# Side-chain swaps in a nanobody against a DUF3024 protein

The target is a DUF3024 domain-containing protein from Saprospirales, possibly a single domain of it: MKSKDIQKGTTPEQAHELLYKYHEFIRPPEEIRNKLDIGYSFDGRYIEFFEIRPDWTDKTIIRHHPYAKIRYVKAHGVWRLFWRRASGKWETYKPFPESSDLGDLLEVIDEDSYGCFKG

The starting binder is a nanobody (VHH): QVQLQESGGGLVQAGGSLRLSCAVSGITFSTYHMYWYRQAPGKQRELVAIIYSDGGTNYADSAKGRFTISRDNTKNTVYLQMDNLKPEDTAVYYCNAWGSYRVYWGQGTQVTVSS

Structure prediction before any mutation:
Amino acid sequence: MKSKDIQKGTTPEQAHELLYKYHEFIRPPEEIRNKLDIGYSFDGRYIEFFEIRPDWTDKTIIRHHPYAKIRYVKAHGVWRLFWRRASGKWETYKPFPESSDLGDLLEVIDEDSYGCFKG
Amino acid sequence: QVQLQESGGGLVQAGGSLRLSCAVSGITFSTYHMYWYRQAPGKQRELVAIIYSDGGTNYADSAKGRFTISRDNTKNTVYLQMDNLKPEDTAVYYCNAWGSYRVYWGQGTQVTVSS
Repeated sequence: MKSKDIQKGTTPEQAHELLYKYHEFIRPPEEIRNKLDIGYSFDGRYIEFFEIRPDWTDKTIIRHHPYAKIRYVKAHGVWRLFWRRASGKWETYKPFPESSDLGDLLEVIDEDSYGCFKG
Repeated sequence: QVQLQESGGGLVQAGGSLRLSCAVSGITFSTYHMYWYRQAPGKQRELVAIIYSDGGTNYADSAKGRFTISRDNTKNTVYLQMDNLKPEDTAVYYCNAWGSYRVYWGQGTQVTVSS
């Protein structure tokens, strides 16, 4: 039985709800969100996660620090995971580069076994 | 296993100074934001200071100008230098590591400031 035929995994339509619930789960406590928060964007193909924090010299400036990107590849029904190098370039996350189940990639980001995502 | 161990608390007279330390093991320390919180008897726990993984800092209004947070990534340790202490600073001080959805707390160290 072919894996493509058994389960489609997480579709982009299903991803909206999963990301909403995941975001609620990972956000820091409300009392510190003006000093550190987590945001994401999803345009139907690309998911990007970022830390939100004020500039520590000018608190009126809010900075986004992207730390993970996930791309949906419709032809194969998979999500592909990227991490952001210090240079600002996105690179395939080679230890676990893709999954048909978006939740798998979210768990990989949370484990952050090699220190690639948060920091 | 993740461990956060605070030290450096104690009894000090008003106007005095203390330096708290928090030694951290079991995580990739350099990638975590580190926090100091405090909780006085009968009060809610409150944030004192944040030091981000990149070294930037942010302080609660009650700490500005008197407290300094710092980190040493080679020793996996975060510090809180507390100067010009006041009786209202009396509390249990906790260090905290937050990364992703994972929250790790220390056991706390008591700071008591006598008038």

Numbering is sequential along each chain, without an antibody scheme. The target's site combines hydrophobic side chains (Ile26, Ile32, Leu36, Ile38, Tyr67) with acidic ones (Glu51, Asp110, Glu111) and basic ones (Lys35, Arg53, Lys59, Lys118). The starting nanobody meets it with all three CDRs and framework Leu47. All structures and binding outcomes here are computational estimates, and none has been measured.

## 1. Tyr35→Arg

Swapping the binder's Tyr35 for arginine is predicted to impair binding. This CDR1 tyrosine rests against target Ile32, whereas the mutant cannot be placed reliably on the target. A charge is probably a poor partner for that hydrocarbon side chain, and the starting design remains the current lead.

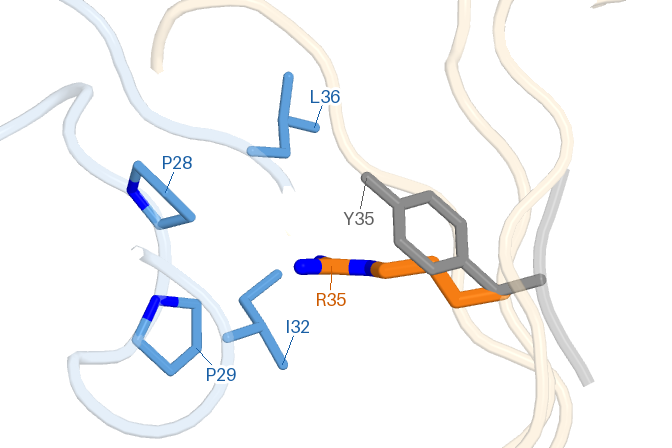
Tyr35→Arg near target Pro28, Pro29, Ile32 and Leu36, with the old side chain gray, the new one orange and target residues blue. In every panel, a dashed line is a polar contact in that particular model; the text counts only contacts that most of the models share.

## 2. Gly99→Ala

With Gly99→Ala in CDR3, the modelled interface improves. The glycine only grazes target Lys118, and the alanine has no consistent partner. Binder Thr31 gains contact with target Gly119, while binder Ser100 loses its hydrogen bond to Lys118 and Tyr101 leaves Ile26. These shifts do not explain the gain, though alanine may stiffen the loop. This mutant becomes the current lead.

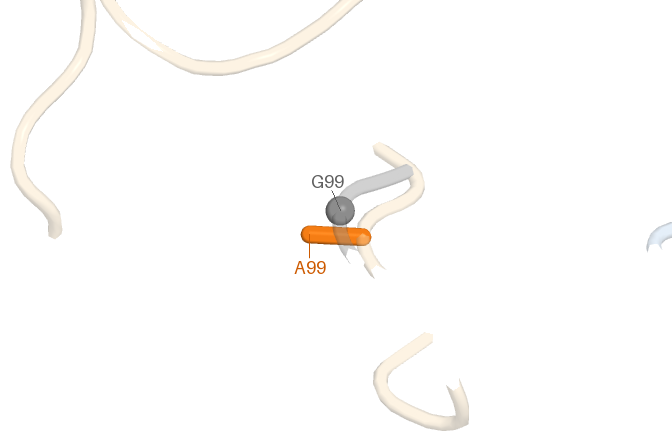
Gly99→Ala, with no target residue close enough to be drawn.

## 3. His33→Gly

The His33→Gly mutant is far less likely to bind, by the model. In CDR1, the histidine lies against target Leu36 and hydrogen-bonds to Glu51, serving a nonpolar and a polar neighbour with one ring. Glycine has no side chain for either job, which likely explains why no dependable pose emerges.

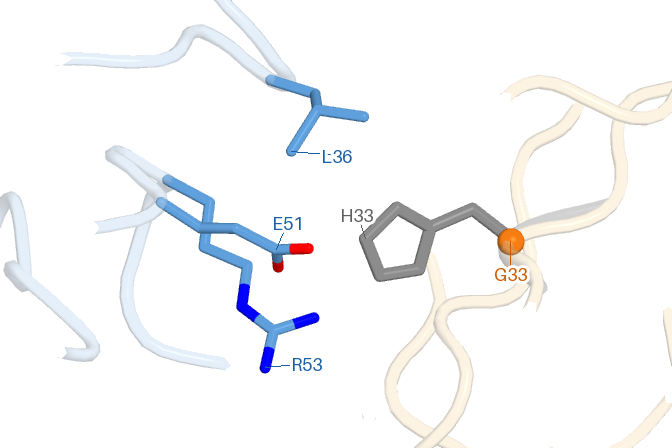
His33→Gly beside target Leu36, Glu51 and Arg53.

## 4. Ser53→Arg and Ser100→Arg

Ser53→Arg in CDR2 and Ser100→Arg in CDR3 together have a large positive predicted effect. Where Ser53 merely brushed target Lys118, the arginine lies along it, hydrogen-bonds to its backbone and forms a salt bridge with Glu51, despite sitting near the target's own Arg53.

Binder Arg100 gives up the serine's hydrogen bond to target Asp110 and reaches Ile38, Tyr67, the backbone of Phe117 and, again, the charge of Glu51. Binder Trp98 also shifts from target Pro29 to Leu36 and Ile38. Arginine seems to suit this surface because its long stem covers nonpolar groups while its tip finds oxygens. The credit belongs to the pair, and both swaps are carried forward.

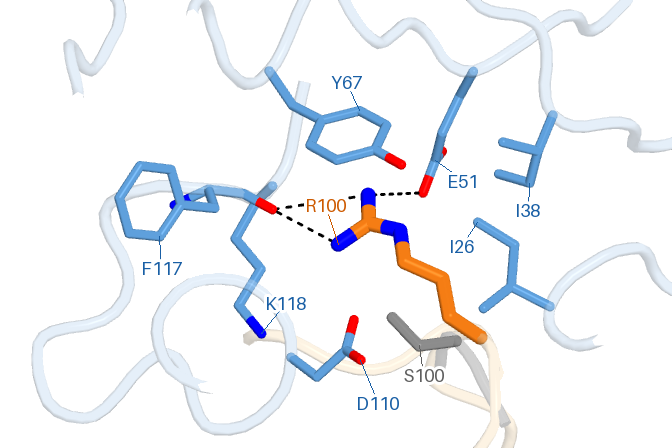
Ser100→Arg among target Ile26, Ile38, Glu51, Tyr67, Asp110, Phe117 and Lys118.

## 5. Tyr35→Ile and Ile50→Gln

Combining Tyr35→Ile with Ile50→Gln makes the modelled interface deteriorate sharply. The shorter Ile35 hardly reaches target Ile32, which binder framework Tyr37 now touches. In CDR2, Gln50 keeps the isoleucine's contact with target Lys35. So modest a rearrangement does not account for the drop, although a polar amide may sit badly where hydrocarbon was. Neither swap is kept.

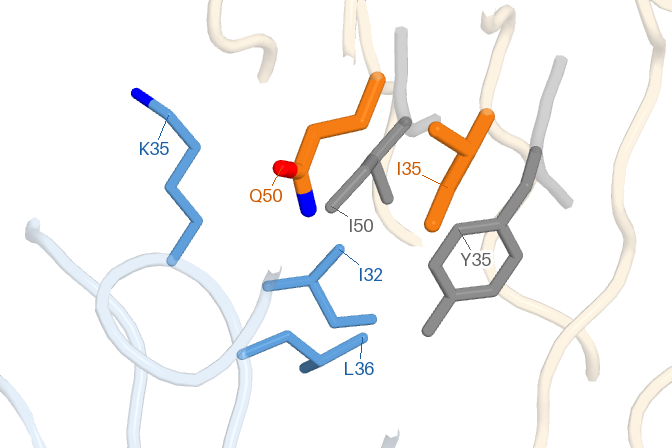
Ile50→Gln and Tyr35→Ile near target Ile32, Lys35 and Leu36.

## 6. Tyr52→Glu and Arg102→His

Tyr52→Glu in CDR2 with Arg102→His in CDR3 is predicted to be very harmful. The tyrosine hydrogen-bonds to the backbone of target Lys35 and leans on Leu36 and Arg53; glutamate retains only Arg53, now through a salt bridge. His102 loses the arginine's contact with target Glu111, and binder Leu47 slips off Lys35. The new charge pair apparently cannot repay these losses.

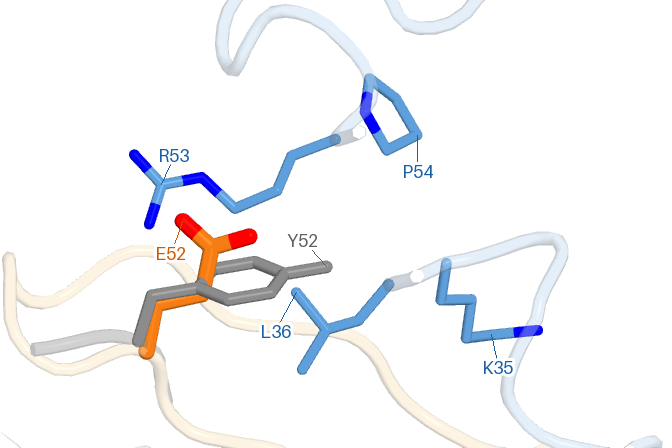
Tyr52→Glu beside target Lys35, Leu36, Arg53 and Pro54.

## 7. His33→Glu

Glutamate in place of His33 is predicted to impair binding severely. The histidine's contacts with target Leu36 and Glu51 vanish, Glu33 finds no lasting partner, and the nanobody adopts a different pose. In the old pose, the swap would presumably set one carboxylate against another where a hydrogen bond used to be.

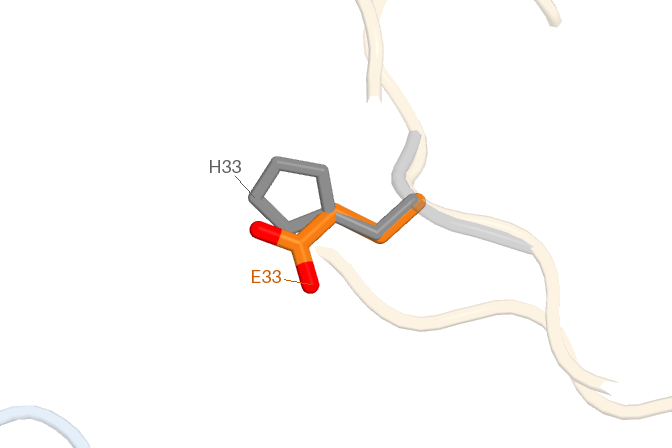
His33→Glu with the old binder laid onto the new pose, where no target residue is close enough to be drawn.

## 8. Tyr52→His and Arg100→His

For Tyr52→His with Arg100→His, the predicted effect is strongly negative. No trustworthy pose is found, so the new contacts are unknown. Histidine is shorter than either original residue and mostly neutral, so it may miss both the tyrosine's bond to the target's Lys35 backbone and the arginine's salt bridge to Glu51.

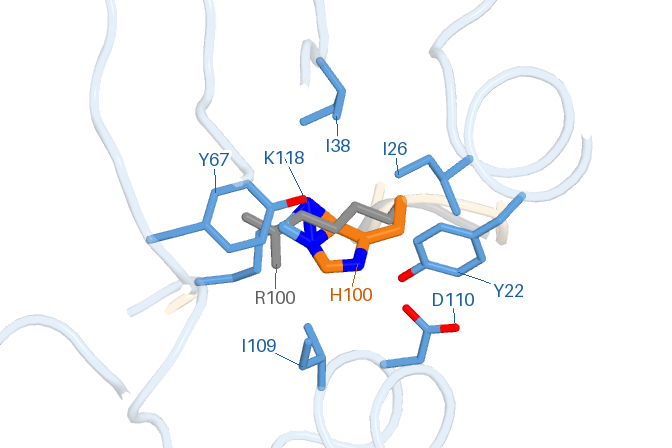
Arg100→His among target Tyr22, Ile26, Ile38, Tyr67, Ile109, Asp110 and Lys118.

## 9. Tyr52→Phe and Arg100→Phe

Making both Tyr52→Phe and Arg100→Phe leaves the nanobody much less likely to bind, by the model. Phe52 still touches target Leu36 and Arg53 but, lacking the hydroxyl, loses the bond to the Lys35 backbone. Phe100 settles against target Ile26, Tyr67, Ile109 and Asp110, giving up Ile38 and the polar links to Glu51 and Phe117. Nonpolar contact alone seems insufficient, though the cost cannot be divided between the swaps.

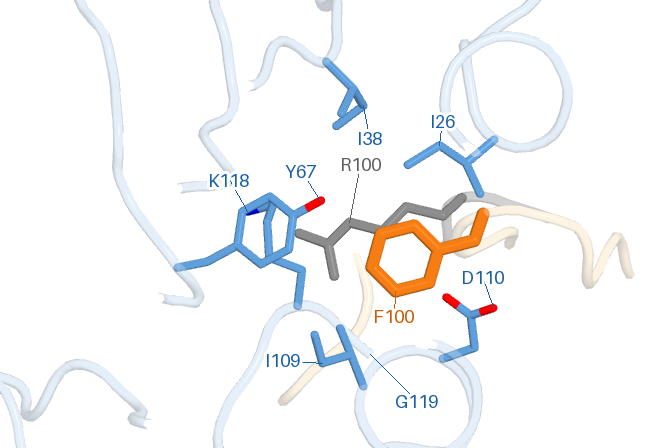
Arg100→Phe among target Ile26, Ile38, Tyr67, Ile109, Asp110, Lys118 and Gly119.

## 10. Thr31→Ser and Arg53→Ser

The modelled interface deteriorates when Thr31→Ser in CDR1 accompanies the reversion Arg53→Ser. Position 31 trades contact with target Lys118 for a hydrogen bond to the Gly115 backbone. Ser53 loses the bridge to Glu51 and only skims Lys118. Binder Trp98 moves from target Leu36 and Ile38 back to Pro29, and Arg102 leaves Glu111. This suggests that the binder's Arg53 helps seat the interface, though the second swap prevents a clean test.

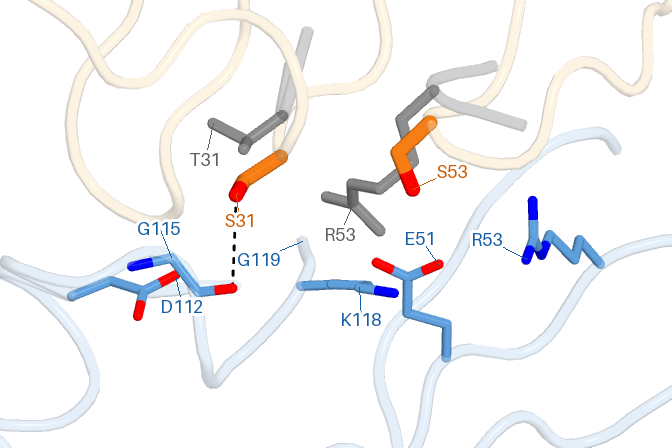
Arg53→Ser and Thr31→Ser near target Glu51, Arg53, Asp112, Gly115, Lys118 and Gly119.

## 11. Ile50→Asp and Arg100→Val

Ile50→Asp plus Arg100→Val is predicted to do great harm to binding, and the model settles on no credible pose. Aspartate might seem a natural partner for target Lys35, but the isoleucine it replaces offers that residue a nonpolar surface. Valine, meanwhile, has neither the length nor the charge to bridge to Glu51. Either change could be responsible.

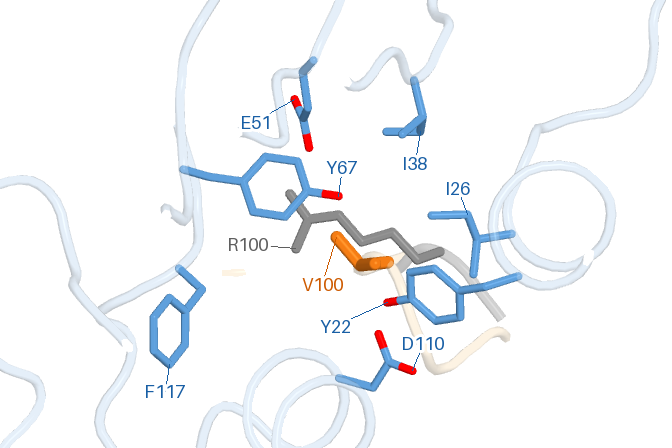
Arg100→Val, laid onto the earlier design's pose, among target Tyr22, Ile26, Ile38, Glu51, Tyr67, Asp110 and Phe117.

## 12. Tyr35→Glu and Tyr101→Phe

A mutant carrying Tyr35→Glu and, in CDR3, Tyr101→Phe is far less likely to bind, by the model. Its placement is too uncertain to read contacts from. In the current lead, Tyr101 lies against target Phe25, Ile26 and Asp110, and phenylalanine preserves its ring. The likelier problem is another charge facing target Ile32, although the lost hydroxyl may matter too.

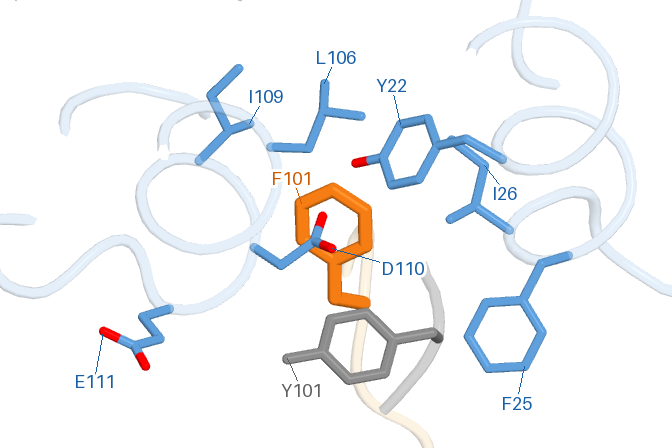
Tyr101→Phe, laid onto the earlier design's pose, near target Tyr22, Phe25, Ile26, Leu106, Ile109, Asp110 and Glu111.

## 13. Ile50→Glu and Thr57→Trp

Two CDR2 swaps, Ile50→Glu and Thr57→Trp, have a large negative predicted effect. Beforehand, Ile50 touches target Lys35 and the backbone of Thr57 hydrogen-bonds to target Lys59; afterwards, no convincing complex forms in the model. An acid at position 50 again accompanies a loss, but the bulky tryptophan could also disturb the loop.

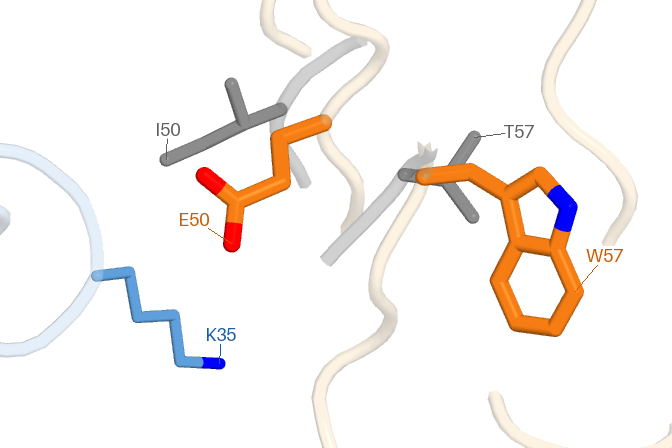
Thr57→Trp and Ile50→Glu with target Lys35.

## 14. Arg100→Thr

On its own, Arg100→Thr is predicted to impair binding greatly. Threonine keeps contact with target Tyr67 but loses Ile38, the Glu51 salt bridge and the bond to the Phe117 backbone. Binder Tyr52 also leaves target Leu36 and Arg102 leaves Glu111, while Thr31 picks up Gly119. This swap isolates the importance of Arg100, which probably lies in its combination of reach and charge.

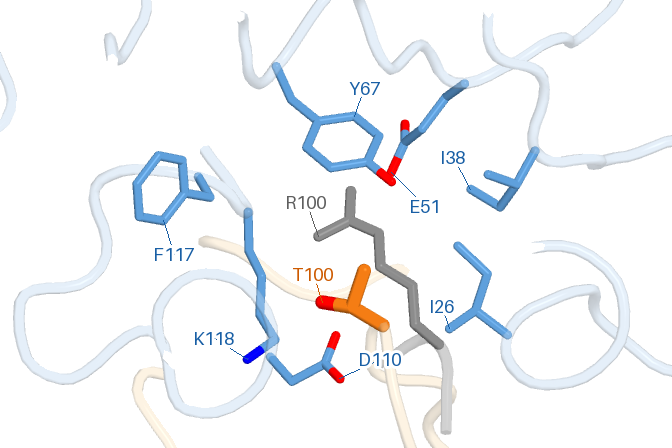
Arg100→Thr among target Ile26, Ile38, Glu51, Tyr67, Asp110, Phe117 and Lys118.

## 15. Tyr35→Ile and Thr57→Val

Pairing Tyr35→Ile with Thr57→Val is predicted to be helpful. Ile35 only brushes target Ile32 and Leu36, and Val57 keeps a faint contact with Lys59 in place of the backbone hydrogen bond. The gains appear elsewhere: binder Tyr37 meets target Ile32, Ile50 moves from Lys35 to Leu36 as Tyr52 leaves it, and Arg102 forms a salt bridge with Glu111.

A smaller hydrophobic residue at position 35 may let its neighbours settle, though neither swap is tested alone. Since mutant 5 also carries Ile35, suspicion there shifts toward Gln50. This mutant becomes the current lead.

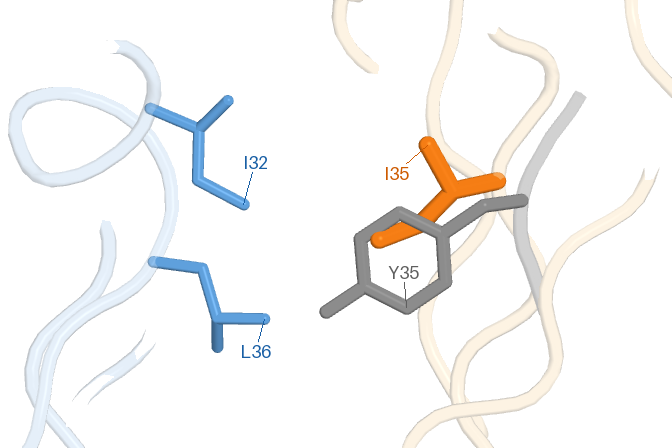
Tyr35→Ile beside target Ile32 and Leu36.

## 16. His33→Gly and Trp98→Val

With His33→Gly and the CDR3 swap Trp98→Val, the modelled interface deteriorates badly, leaving no reliable pose. Tryptophan spans target Pro28, Leu36 and Ile38, a patch valine is probably too small to cover. Removing His33 was already very damaging in mutant 3, however, so the valine's own cost is unknown.

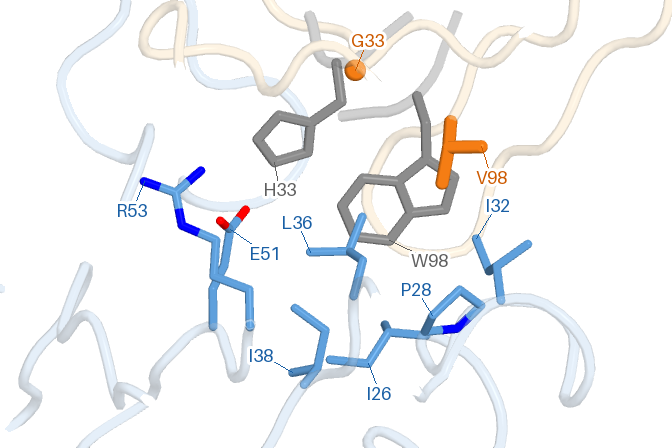
Trp98→Val and His33→Gly among target Ile26, Pro28, Ile32, Leu36, Ile38, Glu51 and Arg53.

## What this target wants

The best design is mutant 15, carrying Tyr35→Ile, Ser53→Arg, Thr57→Val, Gly99→Ala and Ser100→Arg. It has a confidently modelled interface and is predicted to bind far better than the start.

Its sequence is: QVQLQESGGGLVQAGGSLRLSCAVSGITFSTYHMIWYRQAPGKQRELVAIIYRDGGVNYADSAKGRFTISRDNTKNTVYLQMDNLKPEDTAVYYCNAWARYRVYWGQGTQVTVSS

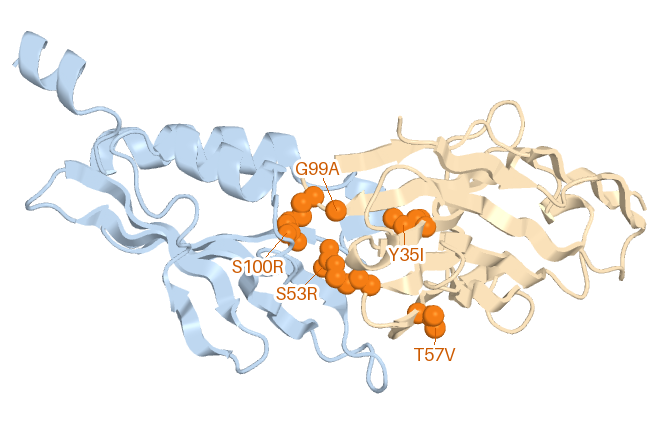
The final complex, with the target pale blue, the binder pale orange and side chains that differ from the start as orange spheres.

The predictions favor surrounding target Glu51 with hydrogen-bond donors and positive charge: binder His33, Arg53 and Arg100, with the arginines also reaching the backbone around target Phe117 and Lys118. His33 and Arg100 have the firmest support, since replacing either alone is predicted to be very harmful.

Around that centre, they favor nonpolar cover for target Pro28, Ile32, Leu36 and Ile38, supplied by binder Trp98, Tyr37, Leu47 and Ile50, with a hydrophobic residue at 35 and alanine over glycine at 99. Binder Tyr52 offers a hydroxyl to the target's Lys35 backbone, while Asp54 and Arg102 pair with target Arg53 and Glu111; these roles rest on modelled contacts and, for 52 and 102, on combined swaps.

The predictions argue against glycine or an acid at binder position 33, a shorter or uncharged residue at 100, and a charge at 35. Less certainly, they disfavor polar or acidic residues at 50, even with a target lysine close by.